A methionine on a β-strand, with tyrosines nearby, marks this site on a TfoX N-terminal domain-containing protein from unclassified Anaerotruncus. The binder is a helical minibinder of 65 residues. All structures and effects on binding described here come from computer prediction, not from experiments.

Target: MASTPDFMQFVEEQLREAGAISHYKMMGDYVVYCDLKVVGAVCGNQFYIKRLPVSEPFFPNATPVAPTGGKDTHFLVENLEDTAFLAQLVRAVCDALPPPKPKKRKEKAT

Starting binder: SIREKYYKYLEEIKKNANTSAAMFELLEFLEYIRYIGDDEAFDMAREIFKNYKEAVDLIDFVRNR

At the start, the binder's second helix lies across the target's strands, with F24 against that methionine, M26. From the fourth helix, binder L58 and F61 meet target Y24. Each round mutates the best design so far and is compared with it.

Q: What do R34E, Y35D and L58K do to the starting binder?

A: They are predicted to diminish binding sharply, and no reliable pose emerges. Originally, binder Y35 rests on target P98 and K101, R34 grazes K101 and K103, and L58 covers Y24 and M26. Putting charges against nonpolar surfaces may be costly, but no single mutation can be blamed.

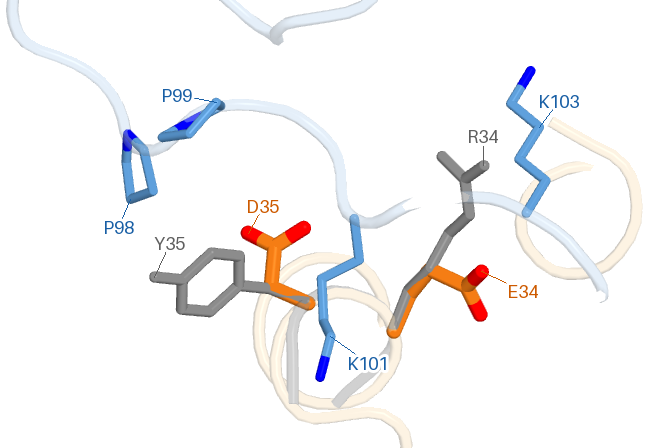
Y35D and R34E, laid onto the earlier pose near target P98, P99, K101 and K103, with old side chains gray, new ones orange and target residues blue. Throughout, dashed lines are the polar contacts of just the one model drawn; the discussion ignores those that don't recur across predictions.

Q: How do S20K and F24W fare?

A: The pair is predicted to boost binding and is carried forward. Binder S20 hydrogen-bonds to target D29, whereas the longer, positive K20 forms a salt bridge with it and lies against M27. W24 keeps the phenylalanine's contacts with target M26, V31, A41 and T68, though not C43. Charge pairing and a broader ring may both contribute, despite a few contacts lost elsewhere.

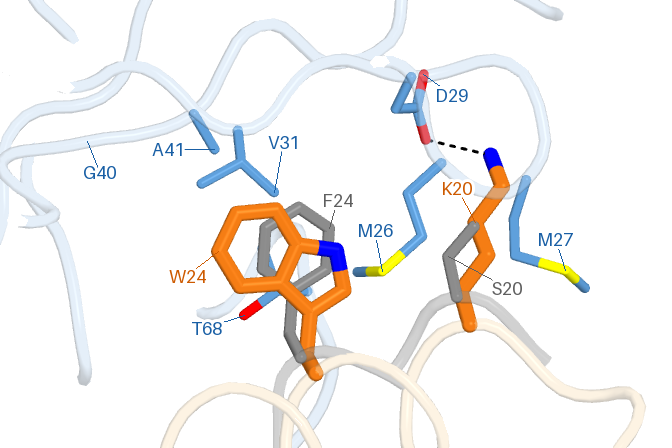
F24W and S20K with target M26, M27, D29, V31, A41 and T68.

Q: What follows from K20P and F61L?

A: The modelled interface deteriorates badly. Proline touches target T68 but gives up the lysine's hold on D29 and M27. Leucine at 61 still reaches target Y24 but no longer Y33, which also loses its hydrogen bond from binder E31. Both the lost charge pair and the lost ring could matter.

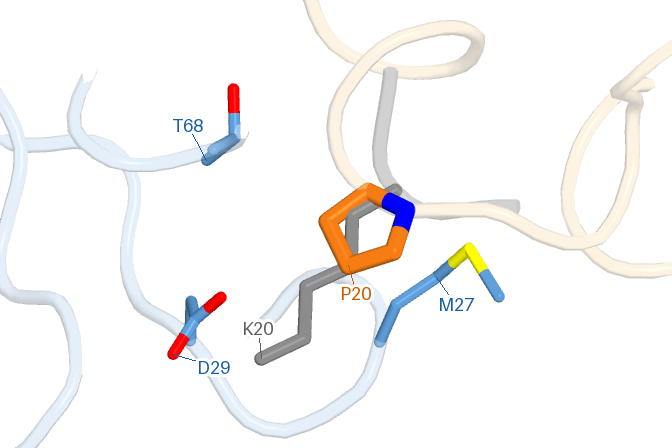
K20P with target M27, D29 and T68.

Q: And M23W, W24L and E31M together?

A: This variant is predicted to bind far worse, with no dependable pose. The mutations replace binder M23 against target M26 and M27, shrink the ring over V31 and A41, and remove the glutamate that hydrogen-bonds to Y33. Their effects cannot be separated.

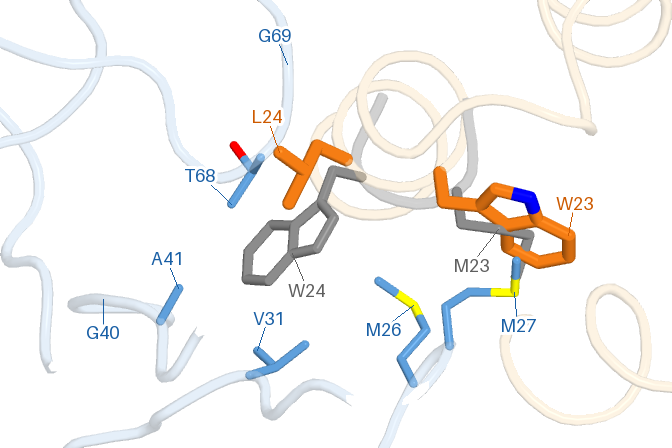
W24L and M23W, laid onto the earlier pose beside target M26, M27, V31, A41 and T68.

Q: What about W24F with F61H?

A: The combination is expected to hurt. Binder F24 keeps the tryptophan's partners and regains target C43, while H61 stays against Y24 and Y33 and adds a hydrogen bond to Y33. These gains do not explain the decline, though the smaller ring at 24 may fill its space less well.

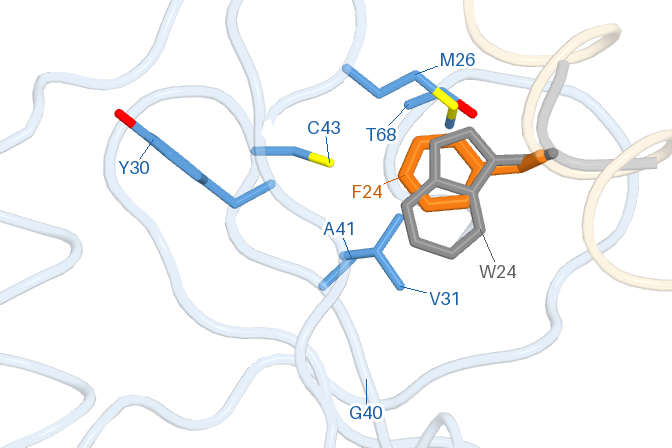
W24F with target M26, V31, A41, C43 and T68.

Q: Where do E28A and E31D lead?

A: The design is predicted to bind worse. Alanine cannot keep binder E28's salt bridge to target K50. Aspartate, a carbon shorter than E31, loses the hydrogen bond to target Y33 and only brushes V38. Reach, as well as charge, seems to matter here.

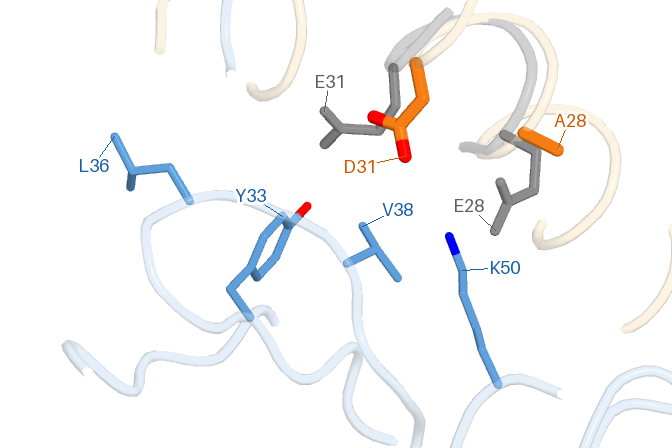
E31D and E28A with target Y33, V38 and K50.

Q: How does the binder respond to L27F and Y35I?

A: Predicted binding falls steeply. Binder F27 spreads beyond target V31 to M26, Y33 and V38. I35 keeps the contact with target P98 and adds P100 and a backbone hydrogen bond with K101. However, binder E28 loses its salt bridge to K50. The bulkier ring may crowd the interface, so extra contacts need not mean a better fit.

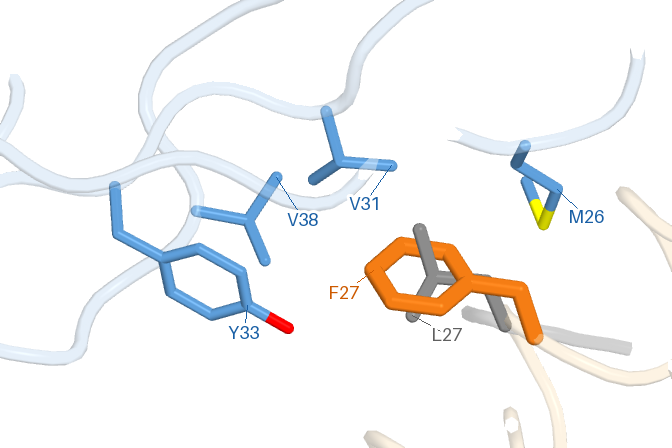
L27F with target M26, V31, Y33 and V38.

Q: What is the effect of E28Y and R65V?

A: Predicted binding is essentially unchanged, and neither is kept. Binder Y28 trades the salt bridge to target K50 for contact with D72. V65 still touches target L36 but drops the arginine's packing and hydrogen bond with Y33. Those lost interactions appear dispensable, or else offset.

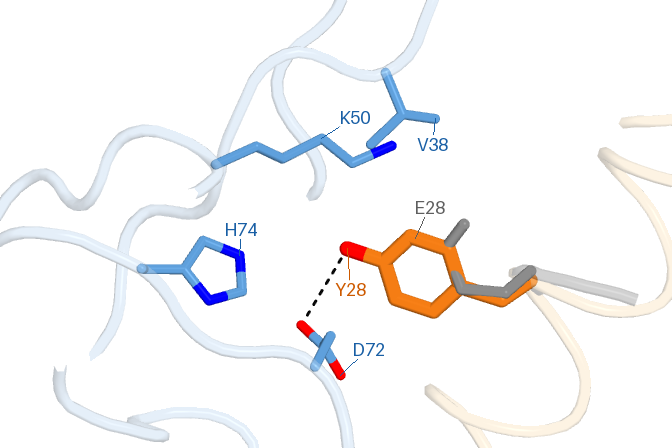
E28Y with target V38, K50, D72 and H74.

Q: What happens with Y35V and R65L?

A: The modelled interface improves, making this the best design so far. Binder V35 keeps the tyrosine's contact with target P98 and gains a backbone-to-backbone hydrogen bond with K101. L65 packs on target Y33 without the arginine's hydrogen bond there, and its backbone bonds to K103. The backbones of binder I36 and N64 also bond to K101 and K103 respectively, while E28 loses K50. Smaller, uncharged side chains may let this lysine-rich loop settle closer.

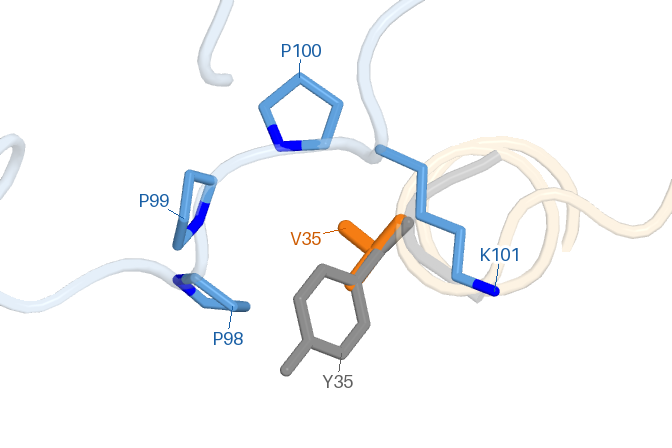
Y35V with target P98, P99, P100 and K101.

Q: What if W24F and V35Y restore the original residues?

A: Reverting them is predicted to diminish binding. Binder F24 again touches target C43 along with the tryptophan's partners. Y35 keeps the valine's interactions and adds target P99, but binder I36 loses its bond to K101. Both rounds with W24F have now declined, which casts suspicion on it without isolating it.

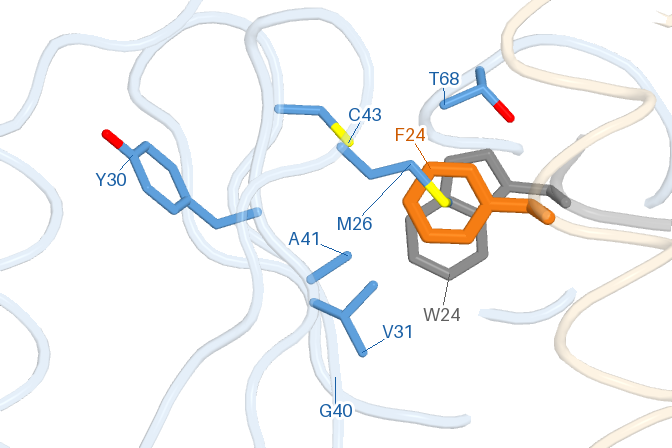
W24F with target M26, Y30, V31, A41, C43 and T68.

Q: How do I36L and L65R turn out?

A: They are expected to hurt. With leucine at 36, the binder loses that position's backbone bond to target K101. R65 packs on target Y33 and L36 and hydrogen-bonds to S22, but gives up the backbone bond to K103. A looser hold on the loop is a plausible cause.

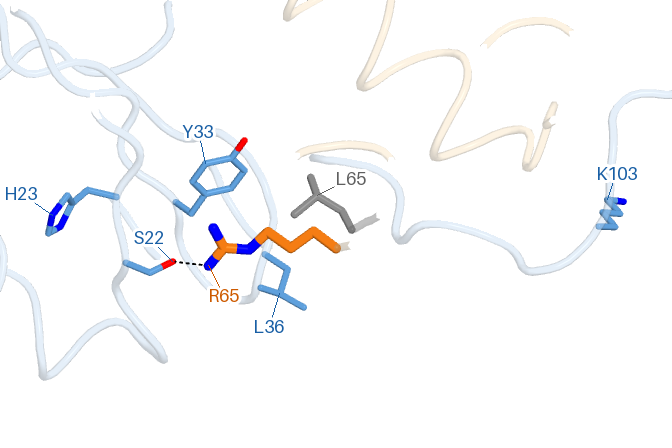
L65R with target S22, Y33, L36 and K103.

Q: What comes of I36E and F61H?

A: Predicted binding holds about level, and the pair is set aside. Binder E36 makes no lasting contact, so isoleucine's backbone bond to target K101 goes. H61 retains the phenylalanine's packing on target Y24 and Y33 and hydrogen-bonds to Y33, as binder E31 stops doing so. One polar partner may simply replace another.

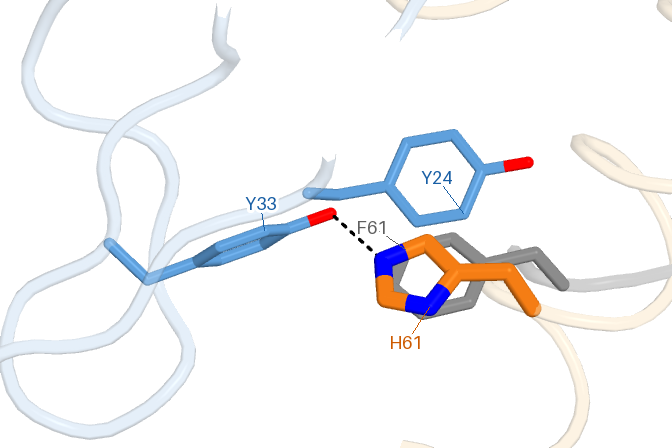
F61H with target Y24 and Y33.

Q: What about M23L and E54D?

A: The modelled interface is much the same, so neither is adopted. Leucine at 23 lies against target M26 and M27 as methionine does, suggesting that either nonpolar chain serves. Binder position 54 only skims target Y24 and M27 with either acid.

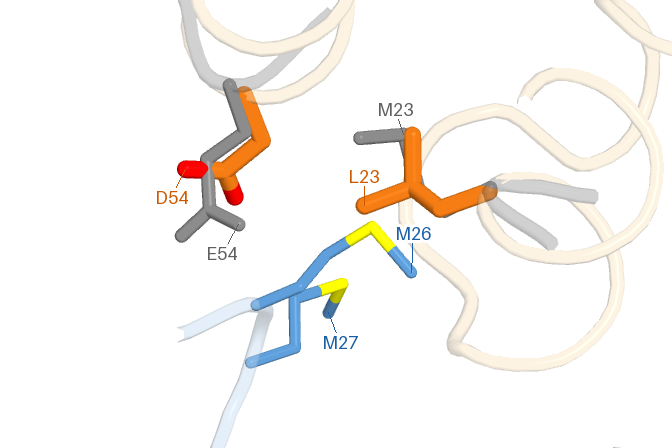
M23L and E54D with target M26 and M27.

Q: How do A21R, E28Q and F61H perform?

A: The trio is predicted to bind better, and all are carried forward. Binder R21 grazes target T68, as alanine does, and also G70. Q28 loses the glutamate's faint contact with target K50, and binder E31 now forms a salt bridge with that lysine. H61 keeps the ring packing and replaces E31 as hydrogen-bond partner to target Y33, while binder I36 loses its bond to K101. This exchange of partners may explain the gain, but F61H has brought none in its earlier pairings, so the credit stays with the combination.

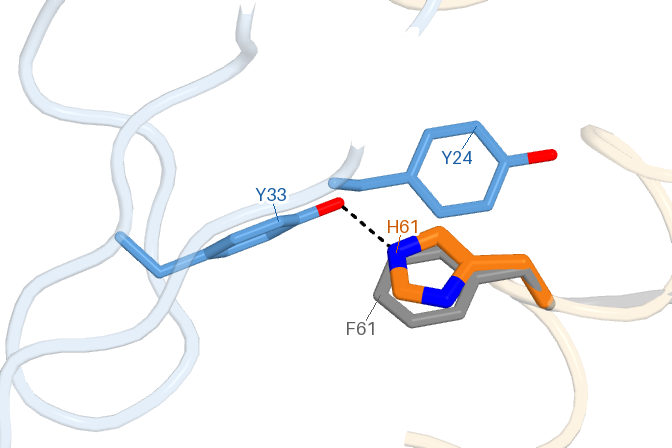
F61H with target Y24 and Y33.

Q: What do I36V, E54L and H61E bring?

A: Predicted binding drops heavily, and the pose shifts. Binder E61 loses all of the histidine's hold on target Y24 and Y33, and L54 loses even a light touch on M27. The backbone at 36, formerly near target K101, now bonds to T73. Binder K20 stops packing on D29, and N64 releases K103. Removing the ring at 61 may unseat the binder, consistent with the round containing F61L.

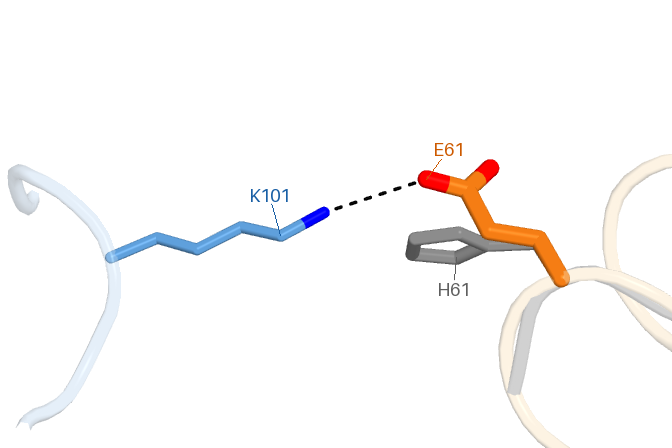
H61E with target K101, the old binder laid onto the new pose.

Q: How does R34K fare alongside E54D?

A: The modelled interface deteriorates. Binder K34 still packs on target P100, but its hydrogen bond goes to the backbone of K101 instead of L36. Binder V35, N64 and L65 all lose their backbone bonds to the loop. Position 54 remains barely in reach of target M27, and E54D belongs to an earlier neutral pair, so the loss of arginine is the likelier cause.

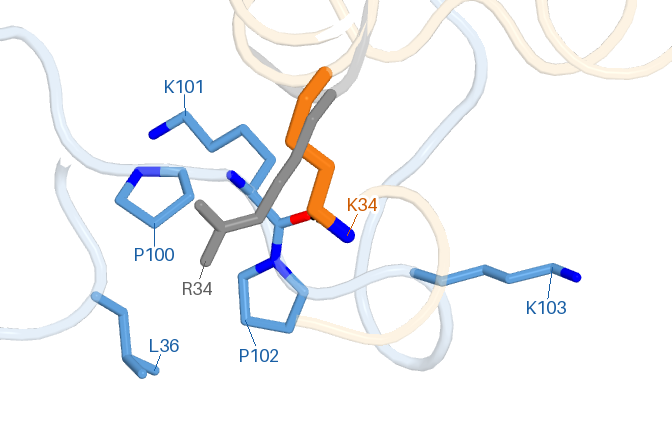
R34K with target L36, P100, K101 and K103.

Q: What results from N18Q and D57K?

A: No real change in binding is predicted, and they are not retained. Before and after, binder position 18 only brushes target M27, and position 57 only brushes Y24. Such marginal contact probably explains why even a charge reversal is tolerated.

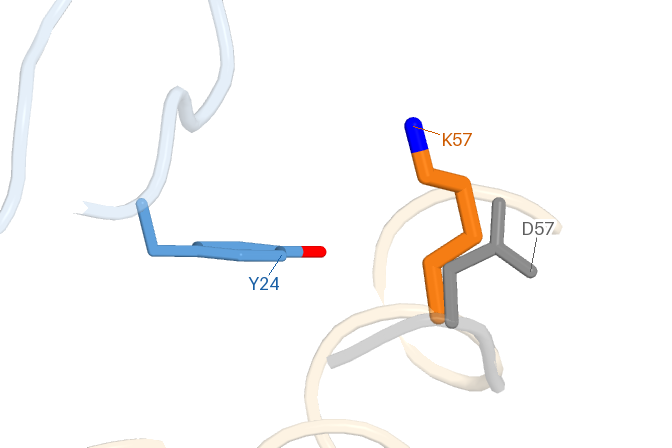
D57K with target Y24.

Q: And R34Q with E54I?

A: These are predicted to diminish binding. Binder Q34 loses the arginine's hydrogen bond to the backbone of target L36 and merely grazes P100 and K101, while binder N64 lets go of K103. I54 packs more fully on target M27, evidently without compensating. Arginine's long reach and forked hydrogen-bonding tip may be hard to replace.

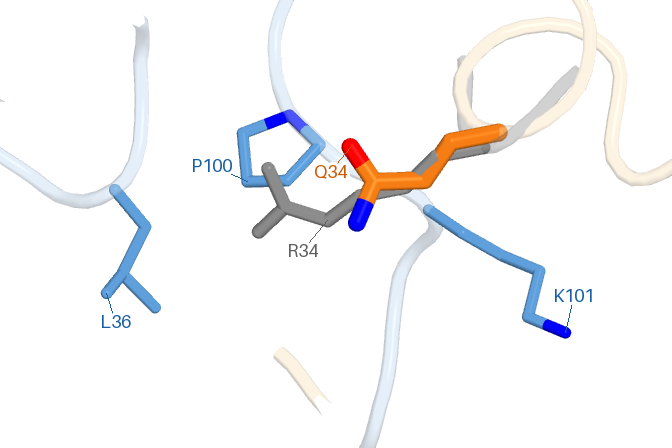
R34Q with target L36, P100 and K101.

Q: What happens under M23Q, W24F and V35E?

A: The variant is predicted to bind worse. Binder Q23 still meets target M26 and M27, and E35 keeps the valine's contacts with P98 and K101, but both put polar groups beside nonpolar surfaces. F24 loses the tryptophan's contact with target Y30, and binder N64 and L65 release K103. Any of the mutations could contribute.

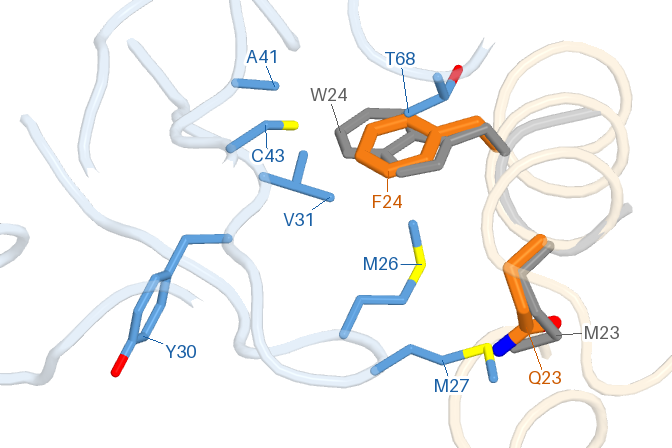
W24F and M23Q with target M26, M27, Y30, V31, A41 and T68.

The best design overall carries S20K, A21R, F24W, E28Q, Y35V, F61H and R65L. It is predicted to bind far better than the starting binder, and its interface is modelled with confidence.

Final binder: SIREKYYKYLEEIKKNANTKRAMWELLQFLEYIRVIGDDEAFDMAREIFKNYKEAVDLIDHVRNL

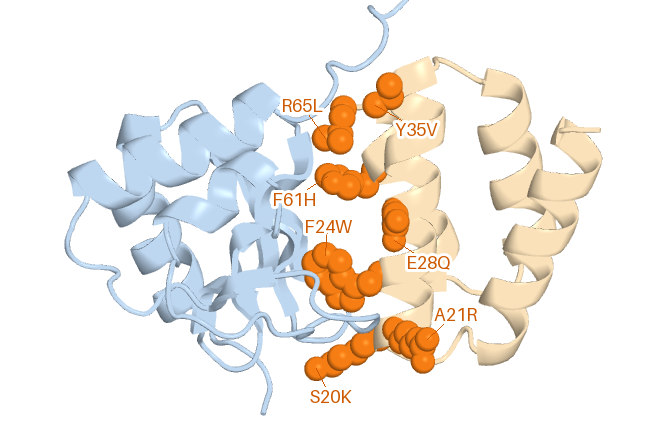
The final complex, with the target pale blue, the binder pale orange and side chains that differ from the start as orange spheres.

Q: What does this target want from a binder?

A: The predictions favor nonpolar cover around target M26: tryptophan at binder position 24, methionine or leucine at 23, and leucine at 27 and 58. Beside it, they favor lysine at 20 for target D29, glutamate at 31 for K50 or Y33, and a ring at 61 against Y24 and Y33, with histidine adding a hydrogen bond. Along the target's proline- and lysine-rich loop, they favor arginine at 34, valine at 35 and leucine at 65, with the binder's backbone bonding to K101 and K103. Binder positions 18 and 57 appear tolerant, and 28 need not be acidic.

The modelled results argue against shrinking W24, replacing R34, removing the ring at 61, or introducing proline at 20, phenylalanine at 27, an acid at 35 or lysine at 58. Because mutations always come in groups here, each of these preferences is an inference.